The target is a YcaO domain-containing protein from Bacillaceae, possibly a single domain of it.

Target sequence: MKIRSIRKCVELEVFDIHIKRGFTIIIEVFNRSNDYVGFAMTTYQKYECFTGVGYHKNQKECALAAYNDLLSQISRDCTLK

Starting nanobody, numbered sequentially along the chain: QVQLVESGGGLVRPGGSLRLSCAASGSTDSIEFMGWYRQAPGKQRELVARISTGGLTNYADSVKGRFTISRDNAKNAVYLQMNSLKPEDTAVYYCNALEIGYRARAYWGQGTQVTVSS

Backbone model:
Amino acid sequence: MKIRSIRKCVELEVFDIHIKRGFTIIIEVFNRSNDYVGFAMTTYQKYECFTGVGYHKNQKECALAAYNDLLSQISRDCTLK
Amino acid sequence: QVQLVESGGGLVRPGGSLRLSCAASGSTDSIEFMGWYRQAPGKQRELVARISTGGLTNYADSVKGRFTISRDNAKNAVYLQMNSLKPEDTAVYYCNALEIGYRARAYWGQGTQVTVSS
Repeated sequence: MKIRSIRKCVELEVFDIHIKRGFTIIIEVFNRSNDYVGFAMTTYQKYECFTGVGYHKNQKECALAAYNDLLSQISRDCTLK
Repeated sequence: QVQLVESGGGLVRPGGSLRLSCAASGSTDSIEFMGWYRQAPGKQRELVARISTGGLTNYADSVKGRFTISRDNAKNAVYLQMNSLKPEDTAVYYCNALEIGYRARAYWGQGTQVTVSS
């Protein structure tokens, strides 16, 4: 799945990434003084409490960093269980 | 570490009102944003409203004009006044807090059920 939408709101951009039916990752990217911070969350039930965090000077790279951090947390949970 | 406790959910008829409260406790000095997300069964979790320490607000289009978010920075609390409730507002409402400083973190409450039904 690829980025389906980008919504602009005050002080943030929202990225929706549809992986498959029932598995969407939503990434909120906030502007800081010299870069961005991103928070990634998912609709996949057992991982709804996980939040990926990313940082970058570029908005899209920031979203990717948060996305990868979320996926790494999910991957560790599945491996350990 | 930050703990968030929601209250104020319940059952209400269409056209009714509810007021949600969320209080943050613990190490709250770095919280910049507080807000509310909601999730109905089988739906994506979505932002409902968010407010900054400076009072800047952001609302989902579906709730604009009906919902009002407010914040008491001294109490580290956020409130959501929900008016003109519709059946499609039925969801679990989650309080959220964001630290966006050097080490960013997101905190979530356990959720409070809001049911709008005739």

Every structure and effect described here comes from computational prediction, not from measurement.

The first trial takes the starting nanobody as its template and puts tyrosine in place of Arg50 and isoleucine in place of Leu56, both in CDR2. Arg50 forms a salt bridge with the target's Glu28 and rests against its Phe30, while Leu56 touches target Glu11. The predicted outlook for binding is negative, and the template stands. The variant has no reliable docking position. Tyrosine cannot supply the charge that pairs with Glu28, a plausible cause, though either mutation may contribute.

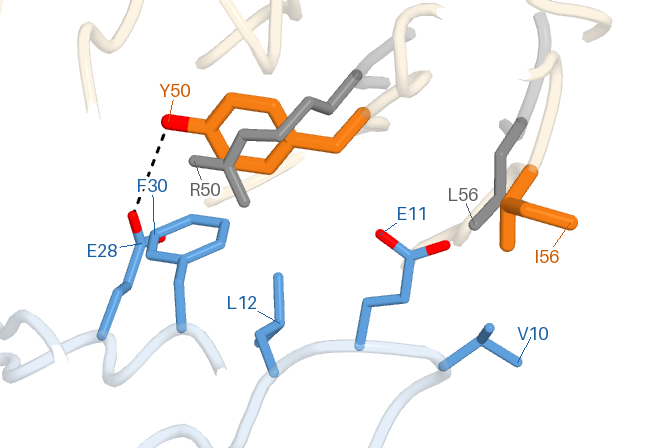
Tyrosine at 50 and isoleucine at 56 with target Glu11, Glu28 and Phe30; in close-ups, old side chains are gray, new ones orange and target residues blue. Only one of the repeated predictions is pictured each time, with dashes for its possible hydrogen bonds; some don't hold up in repeat predictions, and the text doesn't count them.

Next come glycine in place of Leu56, the contact with target Glu11, and arginine in place of Glu99, a CDR3 residue that only grazes target Phe39. The pair is a predicted winner for binding and becomes the template. Gly56 makes no lasting contact, and Arg99 is as peripheral as the glutamate was. The leucine is evidently dispensable, but the contacts do not explain the gain.

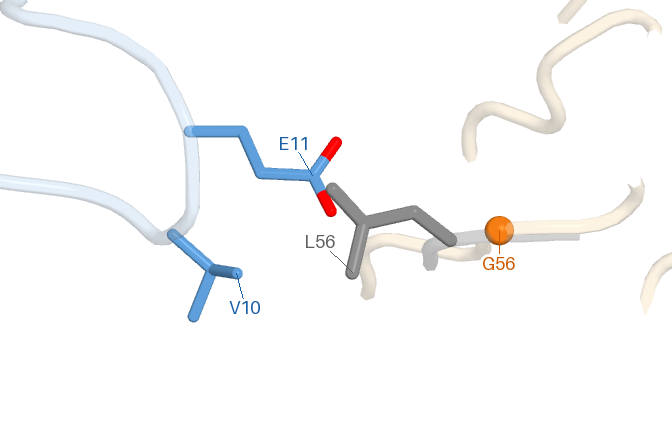
Glycine in place of Leu56, with target Val10 and Glu11.

The third trial puts lysine in place of Arg50, the partner of target Glu28, and isoleucine in place of Ala106, a CDR3 residue lying against target Phe39 and Thr51. Following these mutations, the modelled complex is less stable, so neither is kept. Ile106 retains the alanine's contacts, but the nanobody's Trp108 loses a hydrogen bond to Thr51. Lys50 still meets Phe30 yet forms no salt bridge, suggesting that charge is insufficient without arginine's reach and broad guanidinium group.

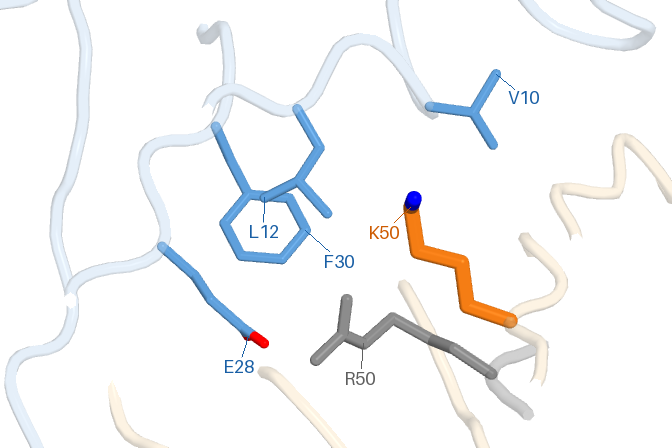
Lysine in place of Arg50, with target Leu12, Glu28 and Phe30.

The same positions then receive asparagine in place of Arg50 and serine in place of Ala106. As a result, much predicted affinity is lost, and the template is unchanged. No dependable binding mode emerges. Asparagine is short and uncharged, and serine brings a hydroxyl toward the target's Phe39 ring; either could be costly.

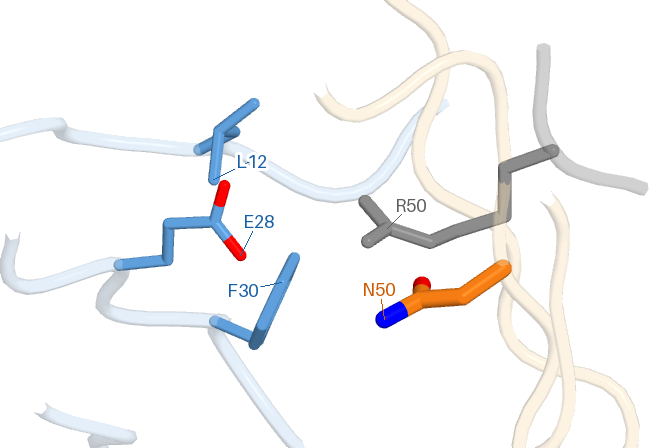
Asparagine in place of Arg50, with target Leu12, Glu28 and Phe30.

Glutamine in place of Arg50 now tests the contact with target Glu28 and Phe30 alone. Predicted binding after this mutation is weaker, and arginine stays. Gln50 keeps the Phe30 contact and hydrogen-bonds to Glu28. The nanobody shifts, picking up target Leu12, Ile26 and Val53, while its Ile100 lets go of target Arg32 and Val37. A neutral hydrogen bond seems an incomplete substitute for the salt bridge.

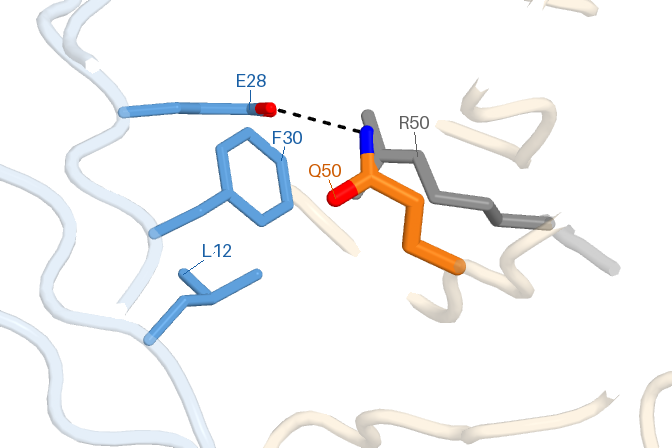
Glutamine in place of Arg50, with target Leu12, Glu28 and Phe30.

Another single mutation puts phenylalanine in place of Ala106, beside target Phe39 and Thr51. Taken on its own, it appears to disfavor predicted binding strongly and is dropped. The variant finds no settled position. This site accommodated isoleucine without losing its own contacts, but a rigid aromatic ring probably needs more room than the target's strands leave.

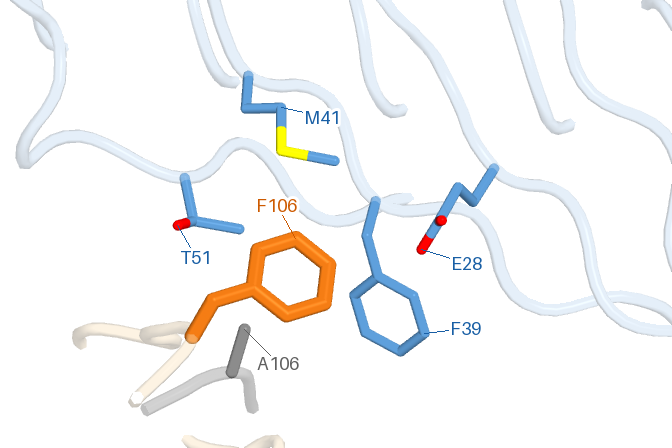
Phenylalanine in place of Ala106, with target Phe39, Met41 and Thr51.

The seventh trial combines isoleucine in place of Ala104 with methionine in place of Ala106. Both CDR3 alanines touch target Phe39, and Ala104 also lies against target Tyr55, hydrogen-bonding to it through the backbone. The computed binding outlook is strongly negative, and both alanines remain. Docking becomes uncertain, perhaps because the added bulk holds the loop away from the target.

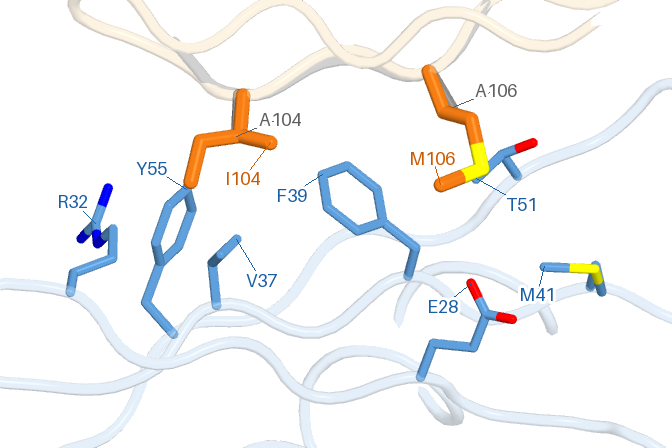
Isoleucine at 104 and methionine at 106, laid onto the template's pose, with target Phe39, Thr51 and Tyr55.

Leucine then goes in place of both Arg99 and Arg105, CDR3 residues that merely brush target Phe39. The pair is a heavy loser for predicted binding and is set aside. No convincing complex forms, which such marginal contacts cannot explain. The arginines may matter through the loop's shape or charge.

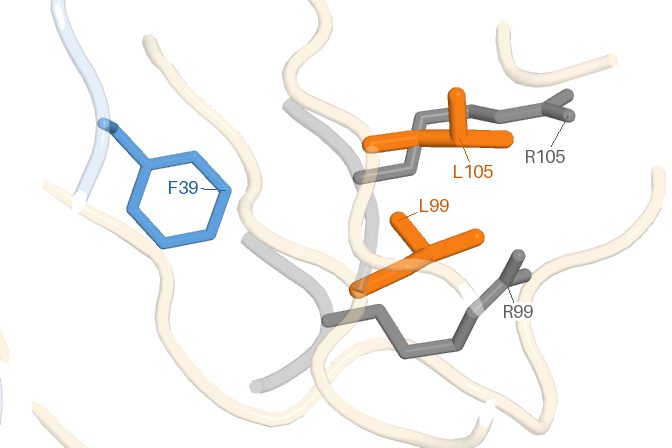
Leucines in place of Arg99 and Arg105, with target Phe39.

The ninth trial puts serine in place of Asp29 in CDR1 and threonine in place of Ser52 in CDR2. Neither original residue touches the target consistently. Following these mutations, the modelled complex is more stable, and both enter the template. Ser29 stays clear, while Thr52 meets target Glu11. In the framework, Arg45 gains contact with target Met41, and Leu47 with target Glu28. Threonine's extra methyl may improve the fit, though its effect cannot be separated from removing the aspartate.

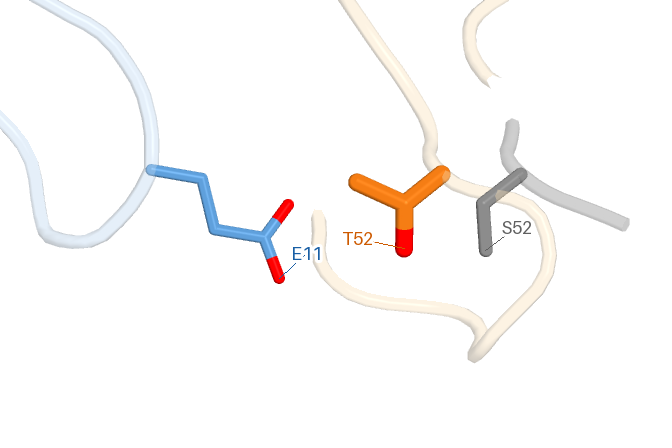
Threonine in place of Ser52, with target Glu11.

Next are aspartate in place of Leu98 and glycine in place of Ala106. Leu98, in CDR3, sits against target Phe30 and Phe39, and Ala106 against Phe39 and Thr51. As a result of the pair, predicted affinity falls steeply, and the template holds. The variant lacks a credible docked position. Burying a carboxylate against aromatic rings is usually expensive, and glycine removes a contacting methyl while loosening the backbone.

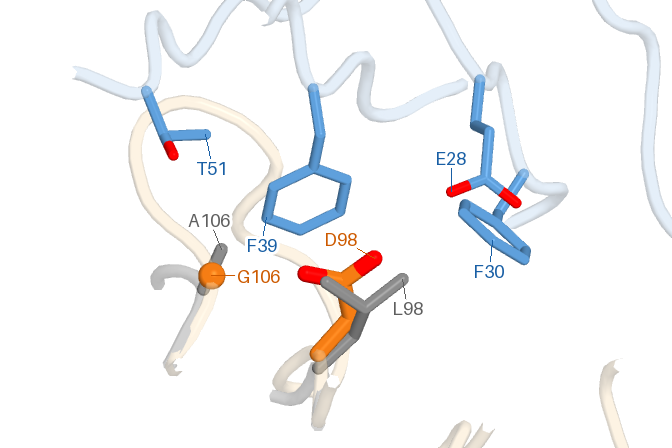
Aspartate at 98 and glycine at 106, laid onto the template's pose, with target Phe30, Phe39 and Thr51.

The eleventh trial puts phenylalanine in place of Leu98, on the same aromatic patch, and leucine in place of Ile100, which touches target Val37 and Phe39 and makes a backbone hydrogen bond to target Arg32. Computed binding afterward is much weaker, so both are discarded. Phe98 spreads onto target Glu28 and Met41. Leu100 meets Phe30 and Phe39 but gives up Val37 and Arg32, and the nanobody's Asn58 loses a hydrogen bond to target Arg7. The ring's wider reach may come at the expense of the surrounding fit.

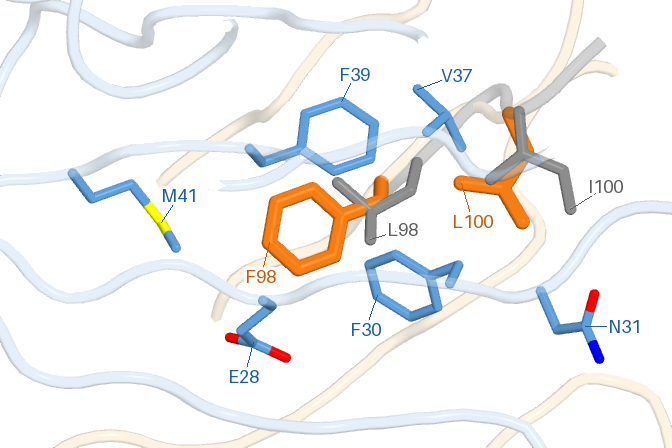
Phenylalanine at 98 and leucine at 100, with target Glu28, Phe30, Val37, Phe39 and Met41.

Arginine in place of Thr52, the neighbor of target Glu11, is then paired with leucine in place of Arg105, at the fringe of target Phe39. Taken together, they appear strongly unfavorable for predicted binding, and neither is retained. Arg52 forms a salt bridge with Glu11 and Leu105 remains marginal, but the nanobody's Arg45, Leu47 and Asn58 lose their respective contacts with target Met41, Glu28 and Arg7. The new ion pair apparently cannot offset this. Leu105 also featured in the unfavorable eighth trial, so Arg52 need not be responsible.

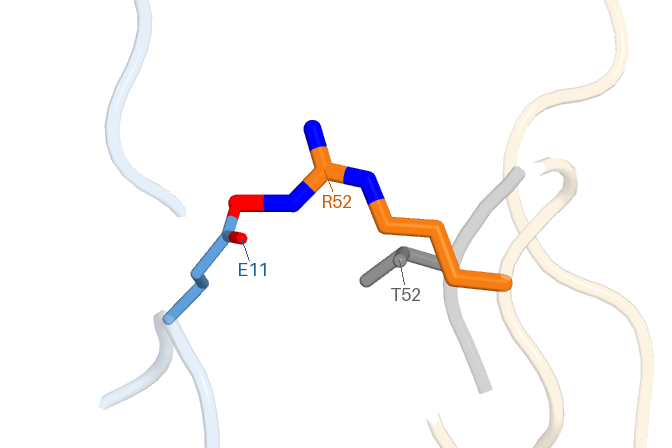
Arginine in place of Thr52, with target Glu11.

The thirteenth trial puts valine in place of Arg50, which now touches target Leu12 as well as Glu28 and Phe30, and histidine in place of Ala106, against target Phe39 and Thr51. The predicted outlook is strongly negative, leaving the template as it is. No trustworthy arrangement is found. Valine cannot form the salt bridge, and histidine probably crowds its site as phenylalanine seemed to.

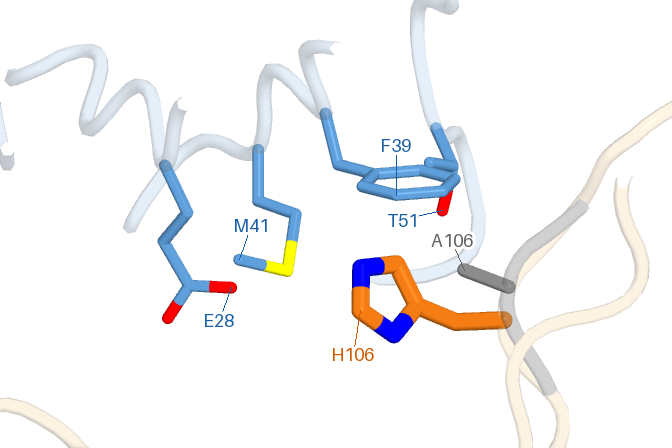
Histidine in place of Ala106, with target Phe39, Met41 and Thr51.

Valine in place of Arg99 alters a residue that scarcely reaches target Phe39. I would call it a winner for predicted binding, and it joins the template. Val99 is equally peripheral, but the nanobody shifts: its Phe33 gains target Phe39, its Tyr37 target Ile26, and its Ala104 target Val53. The Thr52 contact with Glu11 and the Ile100 hydrogen bond to Arg32 are among those lost. The benefit looks indirect, perhaps arising from how valine shapes CDR3.

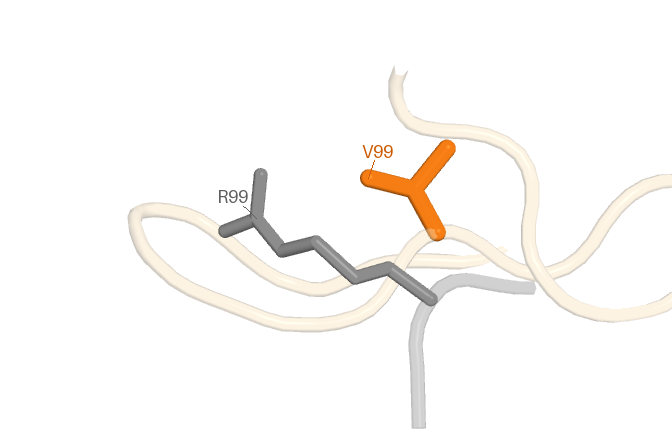
Valine in place of Arg99, with no target residue close enough to be drawn.

Aspartate then goes in place of Thr52, which in this template has no persistent target contact. Following the mutation, the modelled complex is far less stable, and threonine stays. The variant cannot be placed with confidence. No direct contact accounts for this, although repulsion from the target's nearby Glu11 is conceivable.

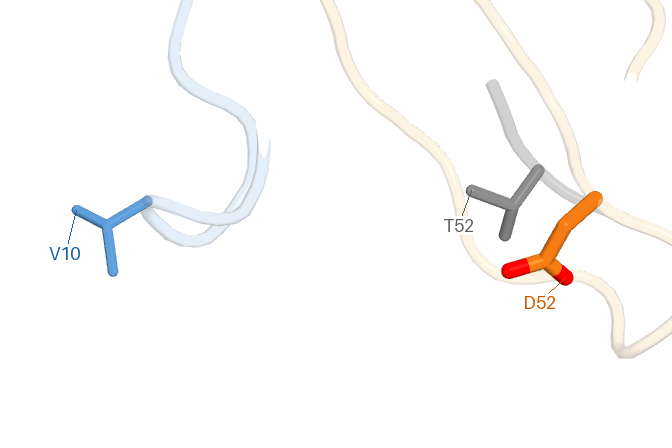
Aspartate in place of Thr52, with target Val10.

The sixteenth trial puts arginine back in place of Val99, at the margin of target Phe39, and valine in place of Ile100, which rests on that ring. As a result, predicted affinity is gained, and this becomes the template. Both new residues only skim Phe39, so their contacts offer no explanation. However, this design differs from the ninth trial's only by Val100 and outperforms it by way of two successive gains, so the smaller side chain is favored when Arg99 is present.

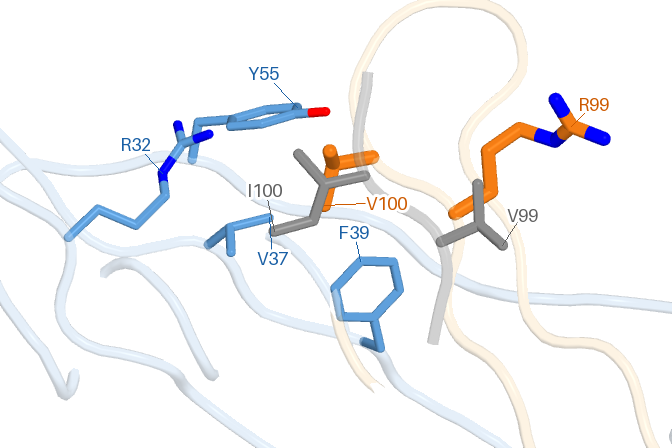
Arginine at 99 and valine at 100, with target Arg32, Val37, Phe39 and Tyr55.

Serine in place of Asn58 comes next, with valine in place of Ala104. Asn58, in CDR2, hydrogen-bonds to the backbone of target Val10 and touches Leu12; Ala104 now lies against target Val53. Predicted binding after these mutations is much weaker, and the template is retained. Ser58 keeps Leu12 but loses the hydrogen bond, while Val104 adds target Phe39 and Thr51. The nanobody moves, breaking the salt bridge from its Arg45 to target Glu48 and parting its Leu98 from target Phe30. Serine may be too short, or valine may displace the loop.

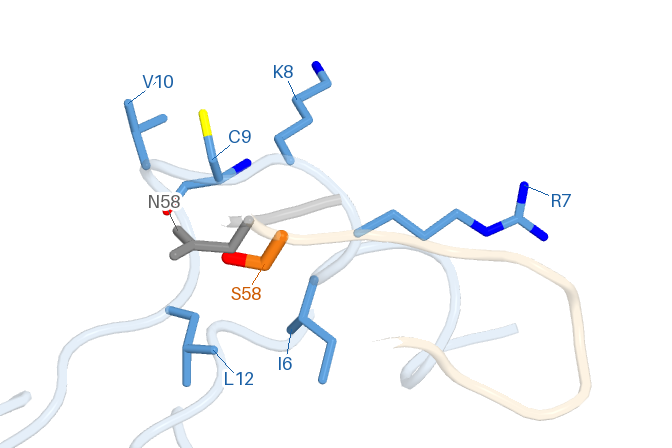
Serine in place of Asn58, with target Arg7, Val10 and Leu12.

Proline in place of Arg50, the partner of target Leu12, Glu28 and Phe30, is combined with glycine in place of Arg105, which lightly touches target Phe39, Cys49 and Thr51. Taken together, they appear to disfavor modelled binding strongly and are not adopted. Gly105 stays peripheral. Pro50 keeps Leu12 and Phe30 but has no salt bridge, and the nanobody's Tyr37 loses target Ile26. The missing charge is again a likely factor, possibly compounded by altered backbone flexibility at both sites.

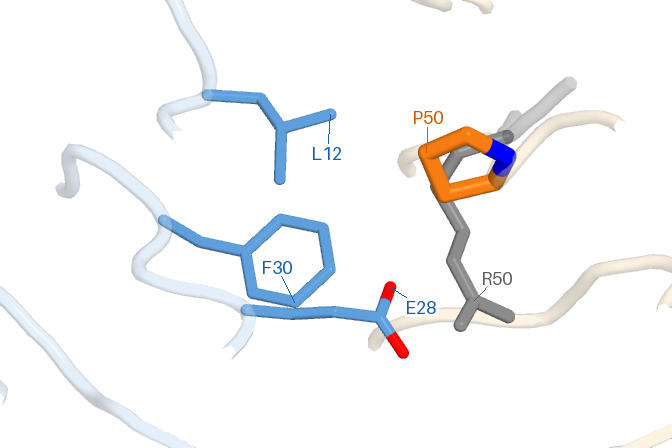
Proline in place of Arg50, with target Leu12, Glu28 and Phe30.

Threonine in place of Leu98 changes a side chain nestled against target Phe30, Phe39 and Met41. The predicted binding outlook is strongly negative, and leucine remains. No well-defined complex results. Shorter and partly polar, threonine probably cannot cover this hydrophobic patch.

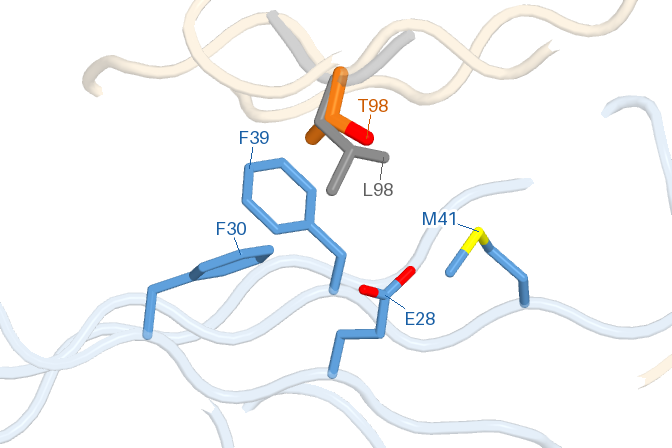
Threonine in place of Leu98, laid onto the template's pose, with target Phe30, Phe39 and Met41.

The best design overall is that of the sixteenth trial, with a confidently modelled interface and far better predicted binding than the start. It carries serine in place of Asp29, threonine in place of Ser52, glycine in place of Leu56, arginine in place of Glu99 and valine in place of Ile100.

Final sequence: QVQLVESGGGLVRPGGSLRLSCAASGSTSSIEFMGWYRQAPGKQRELVARITTGGGTNYADSVKGRFTISRDNAKNAVYLQMNSLKPEDTAVYYCNALRVGYRARAYWGQGTQVTVSS

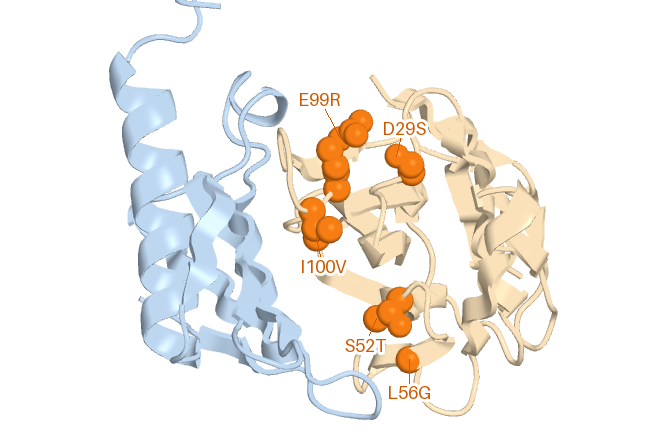
The whole final complex, with the target pale blue, the nanobody pale orange and side chains that differ from the start as orange spheres.

The predictions favor a binder that covers the hydrophobic face of the target's strands and pairs with the acidic residues beside it. Leucine at nanobody position 98 fits target Phe30, Phe39 and Met41, supported by the nanobody's Phe33 and Trp108. Arginine at 50 bridges to target Glu28, which also accepts a hydrogen bond from nanobody Tyr37. At the edges, nanobody Arg45 pairs with target Glu48, and Thr57 and Asn58 hydrogen-bond to the backbone of target Val10.

Around this core, the predictions favor small side chains on the nanobody: alanine at 104 and 106, against target Val53, Met41 and Thr51, valine at 100 and threonine at 52. Position 99 accepts arginine or valine, while keeping Arg105 is prudent, although it was never changed alone. They argue against replacing Arg50, making position 98 polar, putting a ring at 106 or placing aspartate at 52. Added contacts are a poor guide by themselves, since the variants with Phe98, Arg52 and Val104 all made new ones, lost others and fell in predicted affinity.